The target is a calponin-homology (CH) domain-containing protein from Salmonidae.

Target sequence: MLSTLFNGWPVLSPGLLGAVFLRTHKSLESVDPQFTMRRKMEQLREELELMEQLRESIESRLKVALPEDLGSSLMDGVVLCHLANHIRPRSVASIHVPSSAVPKLSMAKCRRNVENFLDACRKMGVPEDKLCLPHHILEEKGMIKVSMTVQALVDETSTKQALFT

Starting minibinder: EIRAEERDGRLYFIASVRDDDGRYYYLSAYMDEEDGENQARLYAEDEDGNVQELIFDDVPDNEQFLRDLFEAFINQ

Predicted complex (target, then binder):
Amino acid sequence: MLSTLFNGWPVLSPGLLGAVFLRTHKSLESVDPQFTMRRKMEQLREELELMEQLRESIESRLKVALPEDLGSSLMDGVVLCHLANHIRPRSVASIHVPSSAVPKLSMAKCRRNVENFLDACRKMGVPEDKLCLPHHILEEKGMIKVSMTVQALVDETSTKQALFT
Amino acid sequence: EIRAEERDGRLYFIASVRDDDGRYYYLSAYMDEEDGENQARLYAEDEDGNVQELIFDDVPDNEQFLRDLFEAFINQ
């Protein structure tokens, strides 16, 4: 009658083993390769969304199609100066532009355009903590900061116009 | 239609155009100099009196170049 005794043995549940395994497998670390990879993928996605938002803010207002490389298309400050003048006329009095004789602006002329754009942003009320630096545009070393400046420019003027209409 | 006009010895090309939305613009172009560099300057004024200037740096000091540049700008 030994067969009946063996049939009475408890079977370990998968849930109990899972609970023990999870407790011993719990990572205490901050150096989990999968966790780090997920953060990088989420950051990349967020950056792409900000770049698409920046593109849309410009293209919808100026009625243009910008090149795929957004950062290089903004480096000479021409598009950004036109955006400022679209939002508030006469914000940038003069814009240095390329021609068939000079298809690419010198760094000095690019810098003049960019500085004039940033000055226009300040005059329109973009807070200093949202204002990017010239090198973020001129060197493509802070397109996230550039997107923040443009968004603040759009938000500041939209909010003020809504209050006064 | 492009018109040539001279003021104080400076040649201006002038035109009035409409954009695709029917908005009216006064356009002019003239040669200028900054820091020893020849510039073509295109001036635009819209119906509301808003003005804008485009500066083409380091261009030939040539009336035909200025006219060709202005014609290209107008026909865009």
């Amino acid at each position: 009658m030994l067969s009946t005794l063996f049939n009475g043995w408890p079977v370990l549940s998968p849930g109990l083993l899972g609970a023990v395994f999870l407790r011993t497998h719990k990572s205490l670390e901050s150096v989990d390769p999968q966790f780090t990879m997920r953060r990088k993928m989420e950051q990349l996605r967020e950056e792409l969304e900000l770049m698409e938002q920046l593109r849309e803010s410009i293209e919808s207002r100026l009625k243009v199609a910008l090149p795929e490389d957004l950062g290089s298309s903004l480096m000479d400050g021409v598009v950004l100066c036109h955006l400022a003048n679209h939002i508030r006329p006469r914000s940038v009095a003069s814009i240095h532009v390329p021609s068939s004789a000079v298809p690419k602006l010198s760094m000095a002329k690019c810098r003049r355009n960019v500085e004039n754009f940033l000055d226009a942003c300040r005059k329109m009320g973009v807070p200093e903590d949202k204002l990017c630096l010239p090198h973020h545009i001129l060197e493509e070393k802070g397109m996230i900061k550039v997107s923040m400046t443009v968004q603040a420019l759009v938000d500041e003027t939209s909010t003020k116009q809504a209050l006064f209409t | 239609e492009i018109r040539a006009e001279e003021r104080d010895g400076r040649l201006y090309f002038i035109a009035s155009v409409r954009d695709d939305d029917g908005r009216y613009y006064y356009l002019s172009a003239y040669m200028d100099e900054e820091d020893g560099e020849n510039q073509a300057r295109l001036y635009a004024e819209d119906e509301d009196g808003n003005v804008q200037e485009l500066i083409f740096d380091d261009v030939p000091d040539n009336e035909q170049f200025l006219r060709d540049l202005f014609e290209a700008f107008i026909n865009q």

All structures and binding outcomes here are computed predictions, not experimental measurements.

## Positions 39, 53 and 54

We begin with three substitutions in the binder, Q39K, E53D and L54V, and predicted affinity is far lower. In the starting design, Glu53 on strand 5 pairs its backbone with target Ala93 and Ile95 and hydrogen-bonds to Ser94. Leu54 rests against target Val97, while Gln39 grazes target Lys109. The variant cannot be placed reliably. Shorter side chains or a positive charge near the lysine could be responsible, but we cannot separate them. We keep the starting design.

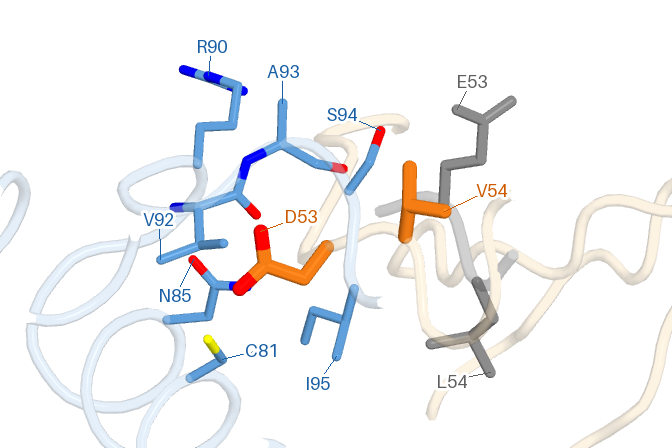
E53D and L54V on the earlier pose, with old side chains gray, new ones orange, and target residues including Ala93, Ser94 and Ile95 blue. Each close-up shows one of several predicted models, with close polar atoms joined by dashes; the text goes by what most predictions agree on, which may be fewer bonds.

## Positions 53, 56 and 57

Next come E53I, F56N and D57W, together predicted to be very harmful. Besides changing Glu53, they remove the ring lying across target Val97, Pro98 and Ser99, and the acid that engages target His96 and Lys109. Either loss might explain why no convincing complex emerges.

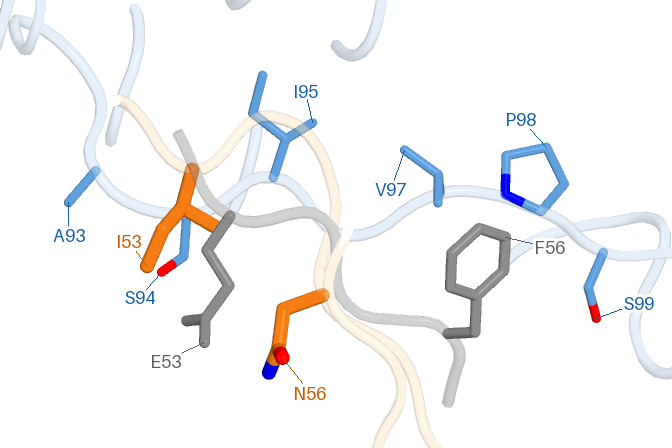
E53I and F56N on the earlier pose, near target Ser94, Val97 and Ser99.

## Position 55

I55F alone comes out far behind in the prediction. Ile55 forms backbone hydrogen bonds with target Ile95 and Val97, and its side chain meets Ser94 and His96. With phenylalanine, the binding mode is uncertain. Branched isoleucine suits a strand, and a larger ring probably crowds this close pairing.

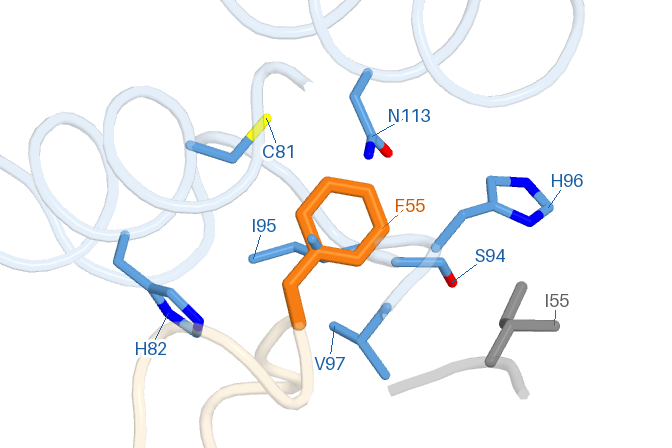
I55F on the earlier pose, beside target Ser94 through Val97.

## Position 29

With A29M, the design is expected to be a stronger binder. Neither residue at this strand 3 position touches the target steadily, so the effect is presumably indirect. The binder shifts: Leu54 gains contact with target Ile95, and Phe56 leaves target Pro98. This becomes the best design so far.

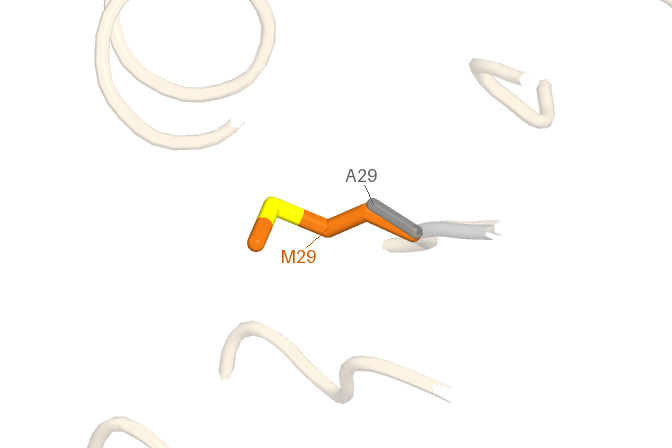
A29M, with no target residue close enough to be drawn.

## Position 57

Building on that design, D57K is predicted to be strongly deleterious. Asp57 hydrogen-bonds to target His96 and forms a salt bridge with Lys109. Reversing its charge likely turns attraction into repulsion, and the variant finds no dependable position.

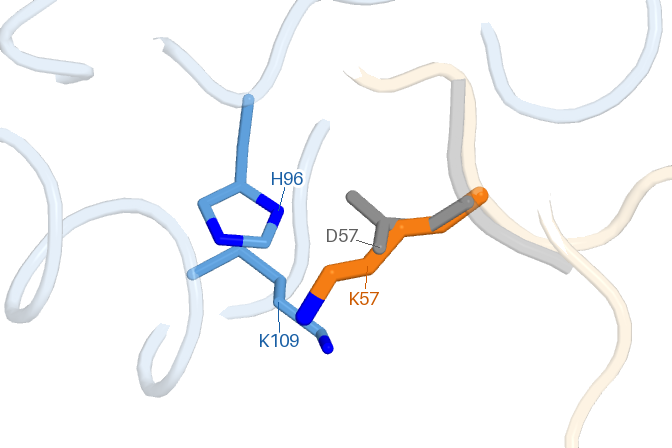
D57K on the earlier pose, with target His96 and Lys109.

## Position 54

L54W is predicted to be neutral. Leucine touches target Ile95 and Val97, whereas tryptophan keeps Val97 and adds a hydrogen bond to His82. Meanwhile, Asn50 loses target Pro89 and Ile55 loses target Ser94. The gain and losses may cancel, and we stay with leucine.

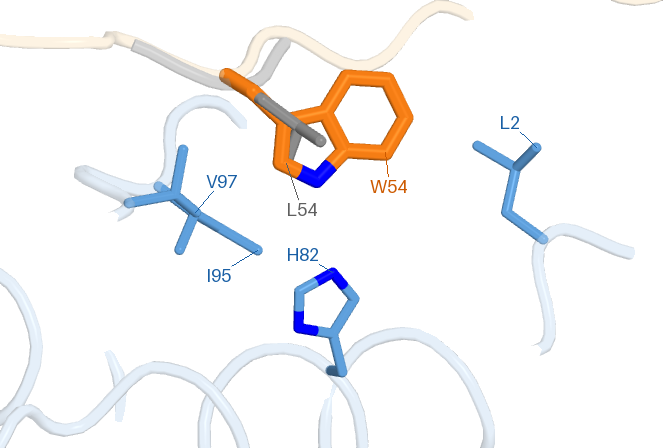
L54W beside target His82, Ile95 and Val97.

## Position 56

F56Q makes predicted affinity much lower. Phe56 lies against target Val97 and Ser99, and with glutamine no clear arrangement is found. A flexible, polar amide is probably a poor replacement for a flat, nonpolar surface.

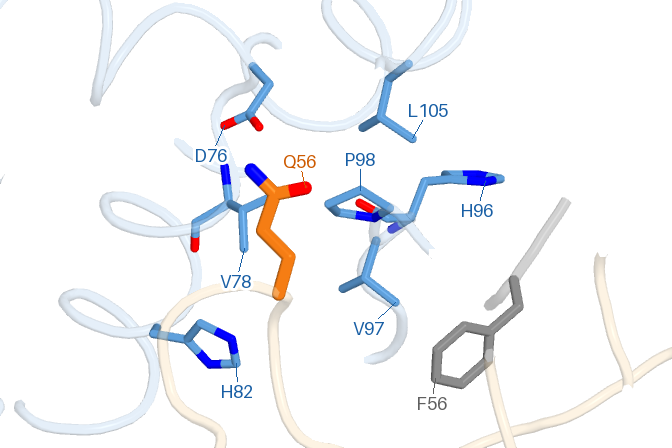
F56Q on the earlier pose, near target His96, Val97 and Pro98.

## Position 56, with leucine

F56L also falls far behind in the prediction. Leucine is nonpolar, yet the binder's placement is again unresolved. Hydrophobicity alone seems insufficient against target Val97 and Ser99, suggesting that the ring's size or shape matters.

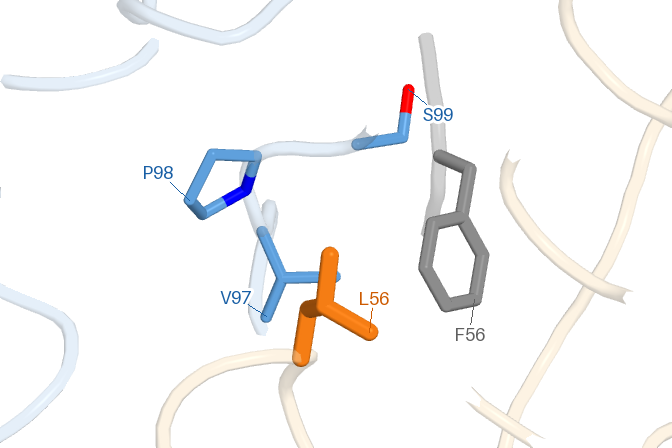
F56L on the earlier pose, with target Val97, Pro98 and Ser99.

## Positions 53, 54 and 58

The variant with E53F, L54W and D58F is expected to be a much weaker binder. It has no reliable fit to inspect. L54W is harmless alone in the prediction, so suspicion falls on the other two or on the combination. Phenylalanine cannot supply Glu53's side-chain hydrogen bond to target Ser94, while loop residue Asp58 only brushes target Ala101 and Val102.

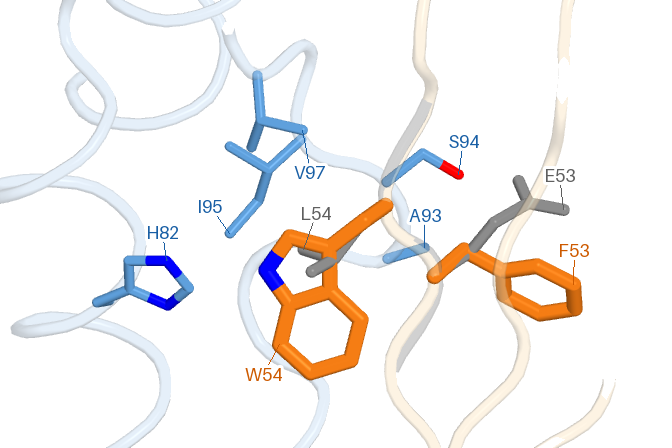
E53F and L54W on the earlier pose, near target His82, Ser94 and Val97.

## Position 37

E37D, on strand 4, is predicted to be harmless. Both acids form a salt bridge with target Lys109, whose flexible side chain can presumably accommodate the shorter one. With no clear gain, Glu37 stays.

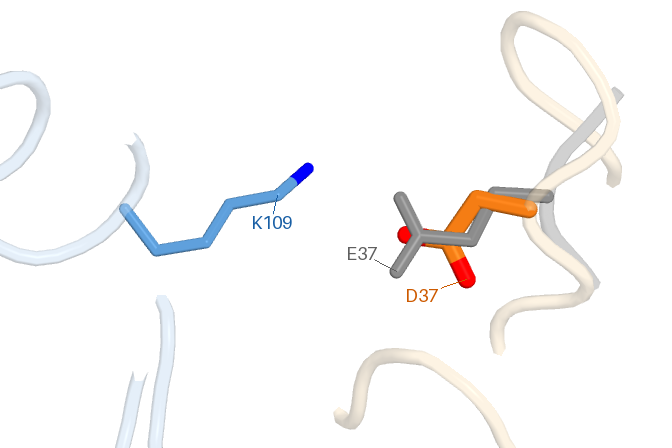
E37D and target Lys109.

## Position 56, with tryptophan

For F56W, predicted affinity is far lower. Tryptophan is aromatic, but yields no trustworthy complex in place of phenylalanine's fit against target Val97 and Ser99. Taken with glutamine and leucine, this suggests a site closely matched to a single phenyl ring.

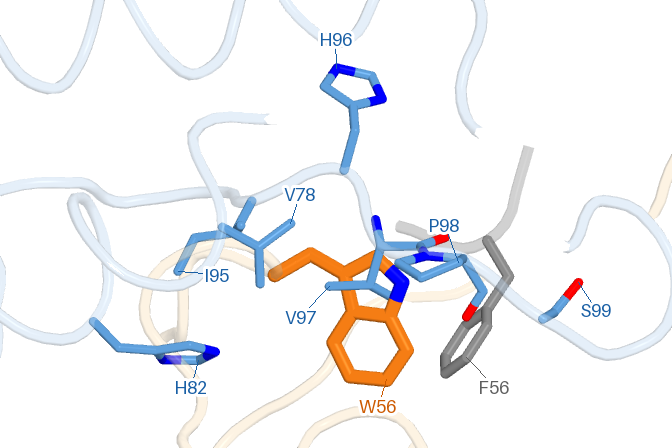
F56W on the earlier pose, near target His82, Val97 and Ser99.

## Position 59

V59Q is predicted to be very harmful. Val59, in the loop after strand 5, makes only a glancing contact with target Ala101, yet the variant's docking becomes uncertain. The contacts do not explain so large an effect.

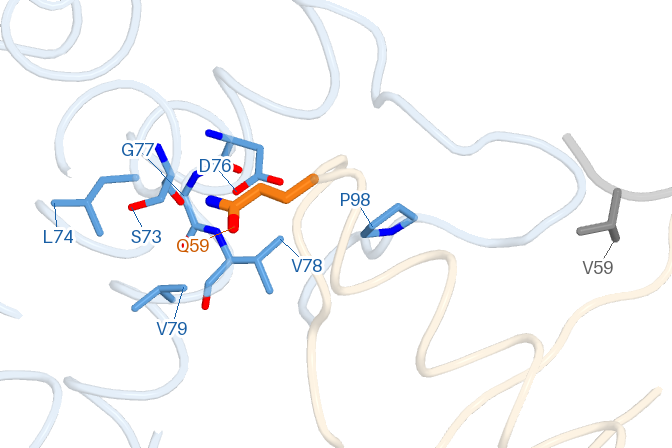
V59Q on the earlier pose, with target Asp76, Val78 and Pro98.

## Position 69

L69E, in helix 1, is predicted to be beneficial. Leucine scarcely reaches target Ser99, but glutamate hydrogen-bonds to both the backbone and side chain of target Ser100. A carboxylate appears better suited to this polar loop. The best design so far now carries A29M and L69E.

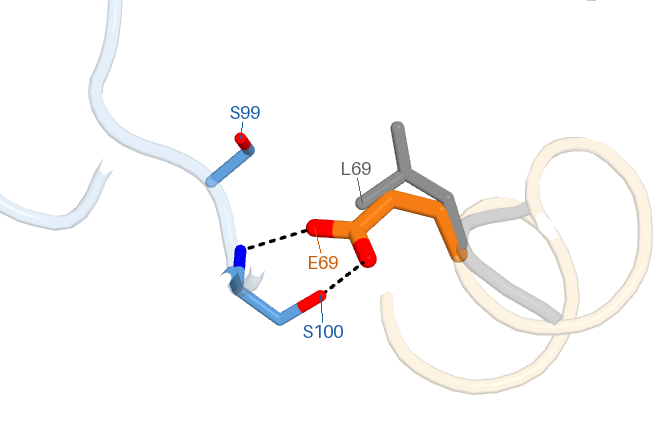
L69E with target Ser99 and Ser100, the old binder laid onto the new pose.

## Positions 18, 37 and 39

Together, R18W, E37Q and Q39M come out far behind in the prediction. Arg18 and Gln39 only skim target Leu2 and Lys109, respectively, whereas Glu37 makes a salt bridge with that lysine. Losing the charge may contribute to the poorly defined complex, although no variant tests this alone.

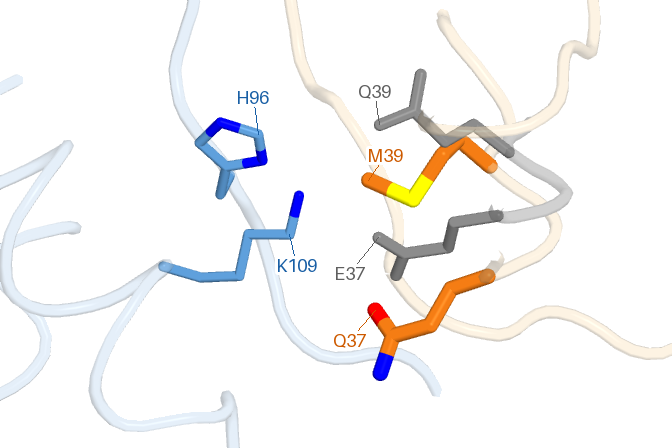
Q39M and E37Q near target His96 and Lys109.

## Positions 17, 25 and 51

With V17W, Y25L and V51Q, predicted affinity is lower. Val17 on strand 2 and Tyr25 on strand 3 touch target Leu2 and Phe6, respectively, and neither replacement holds a steady contact. Position 51 still just grazes target Arg90. Gln52 gains a hydrogen bond to target His82, but Glu69 loses its bond to the target's Ser100 backbone. The losses plausibly outweigh the gain, and none of these substitutions is kept.

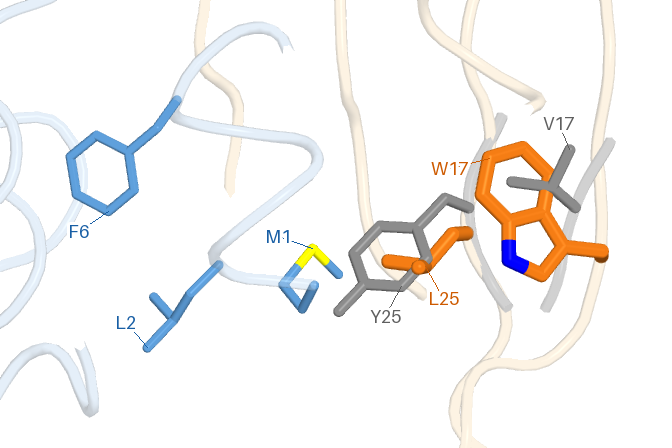
Y25L and V17W with target Met1, Leu2 and Phe6.

## Positions 1, 26 and 54

E1G, Y26H and L54Y come out ahead in the prediction. Positions 1 and 26 have no steady target contact before or after. Tyr54 retains leucine's contacts with target Ile95 and Val97 and extends to His82. Elsewhere, Asn50 trades target Pro89 for Arg90, and Ile55 loses target Ser94. The ring's broader packing is a plausible explanation, though it is not isolated, and tryptophan also reaches His82 without a net gain. All three substitutions join the best design so far.

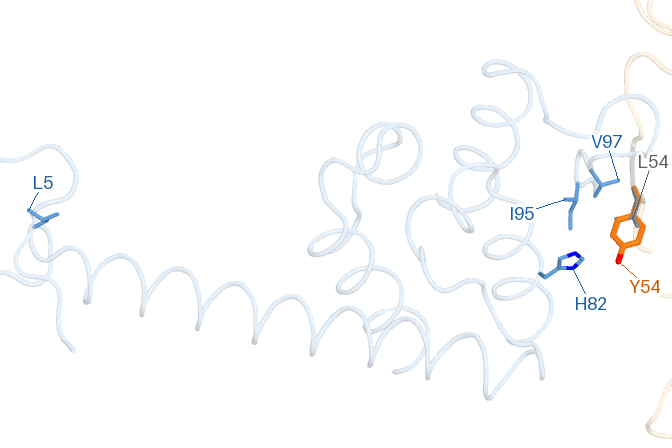
L54Y among target Leu5, His82, Ile95 and Val97.

## Position 54, with lysine

Y54K is expected to give a far weaker binder. It replaces the ring against target His82, Ile95 and Val97 with a flexible, charged chain, leaving no settled binding mode. This largely nonpolar patch probably accommodates a charge poorly, and we keep tyrosine.

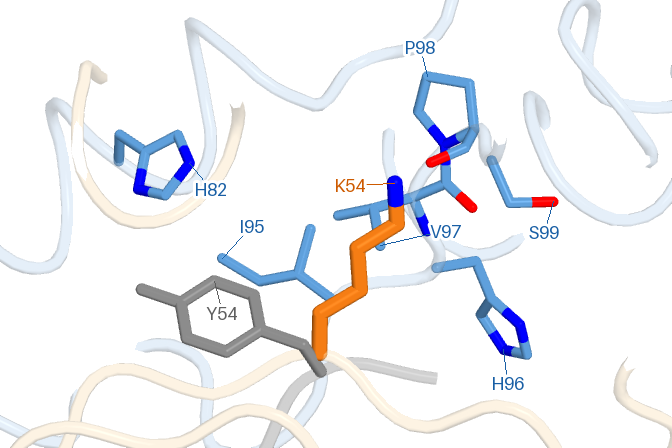
Y54K on the earlier pose, near target His82, Ile95 and Val97.

## Positions 53, 59 and 65

The combination of E53I, V59A and F65H is predicted to be strongly deleterious. Ile53 preserves the backbone pairing and still touches target Ser94, but loses the hydrogen bond to it. Ala59 gives up a faint contact with target Ser99, and His65 lacks phenylalanine's packing against target Ala101.

Elsewhere, Ile55 regains target Ser94 and Asn50 leaves target Arg90. Asp57 picks up target Leu105 and the Ser106 backbone while losing its hydrogen bond to His96. Backbone pairing alone appears insufficient, though we cannot blame any single substitution.

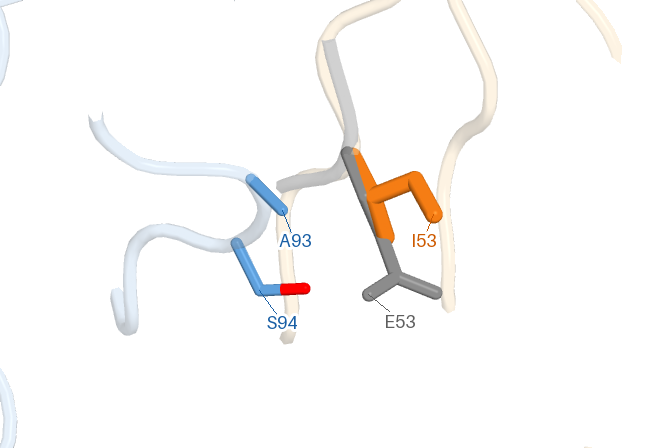
E53I beside target Ala93 and Ser94.

## What this target wants

The best design overall carries E1G, Y26H, A29M, L54Y and L69E. Its interface is confidently modelled, and its predicted affinity is far higher than at the start.

Final sequence: GIRAEERDGRLYFIASVRDDDGRYYHLSMYMDEEDGENQARLYAEDEDGNVQEYIFDDVPDNEQFLRDEFEAFINQ

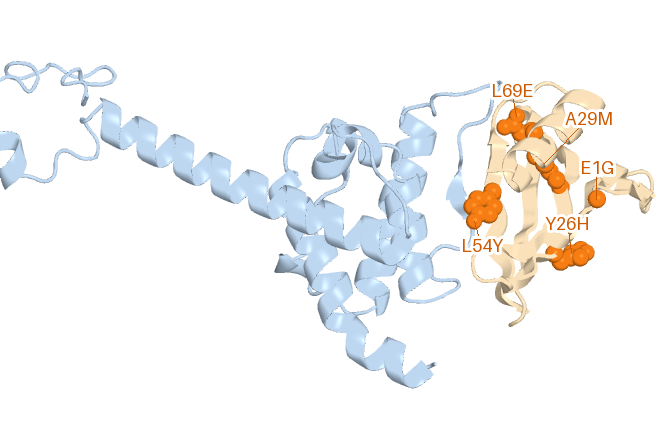
The final complex, with the target pale blue, the binder pale orange, and side chains that differ from the start as orange spheres.

The predictions favor a binder whose strand 5 pairs, through the backbones of Glu53 and Ile55, with target Ala93, Ile95 and Val97. Position 54 suits a sizeable hydrophobic or aromatic side chain, with tyrosine in the best design. Position 55 prefers isoleucine to a bulky ring, and position 56 prefers phenylalanine to every alternative tried. Glu53's hydrogen bond to target Ser94 looks worth keeping, although that residue never changes alone.

Around this core, they favor acids: Asp57 facing target His96 and Lys109, either acid at position 37 facing the same lysine, and Glu69 facing target Ser100. The final interface also has Asp21 paired with target Lys63, Asn50 with target Arg90, Gln52 with target Asn85, and Phe65 against target Ala101, none of them tested singly.

They disfavor lysine at binder positions 54 and 57, phenylalanine at 55, and replacing Phe56. They also favor keeping Met29 and Val59, a reminder that residues with little or no target contact can still change predicted affinity.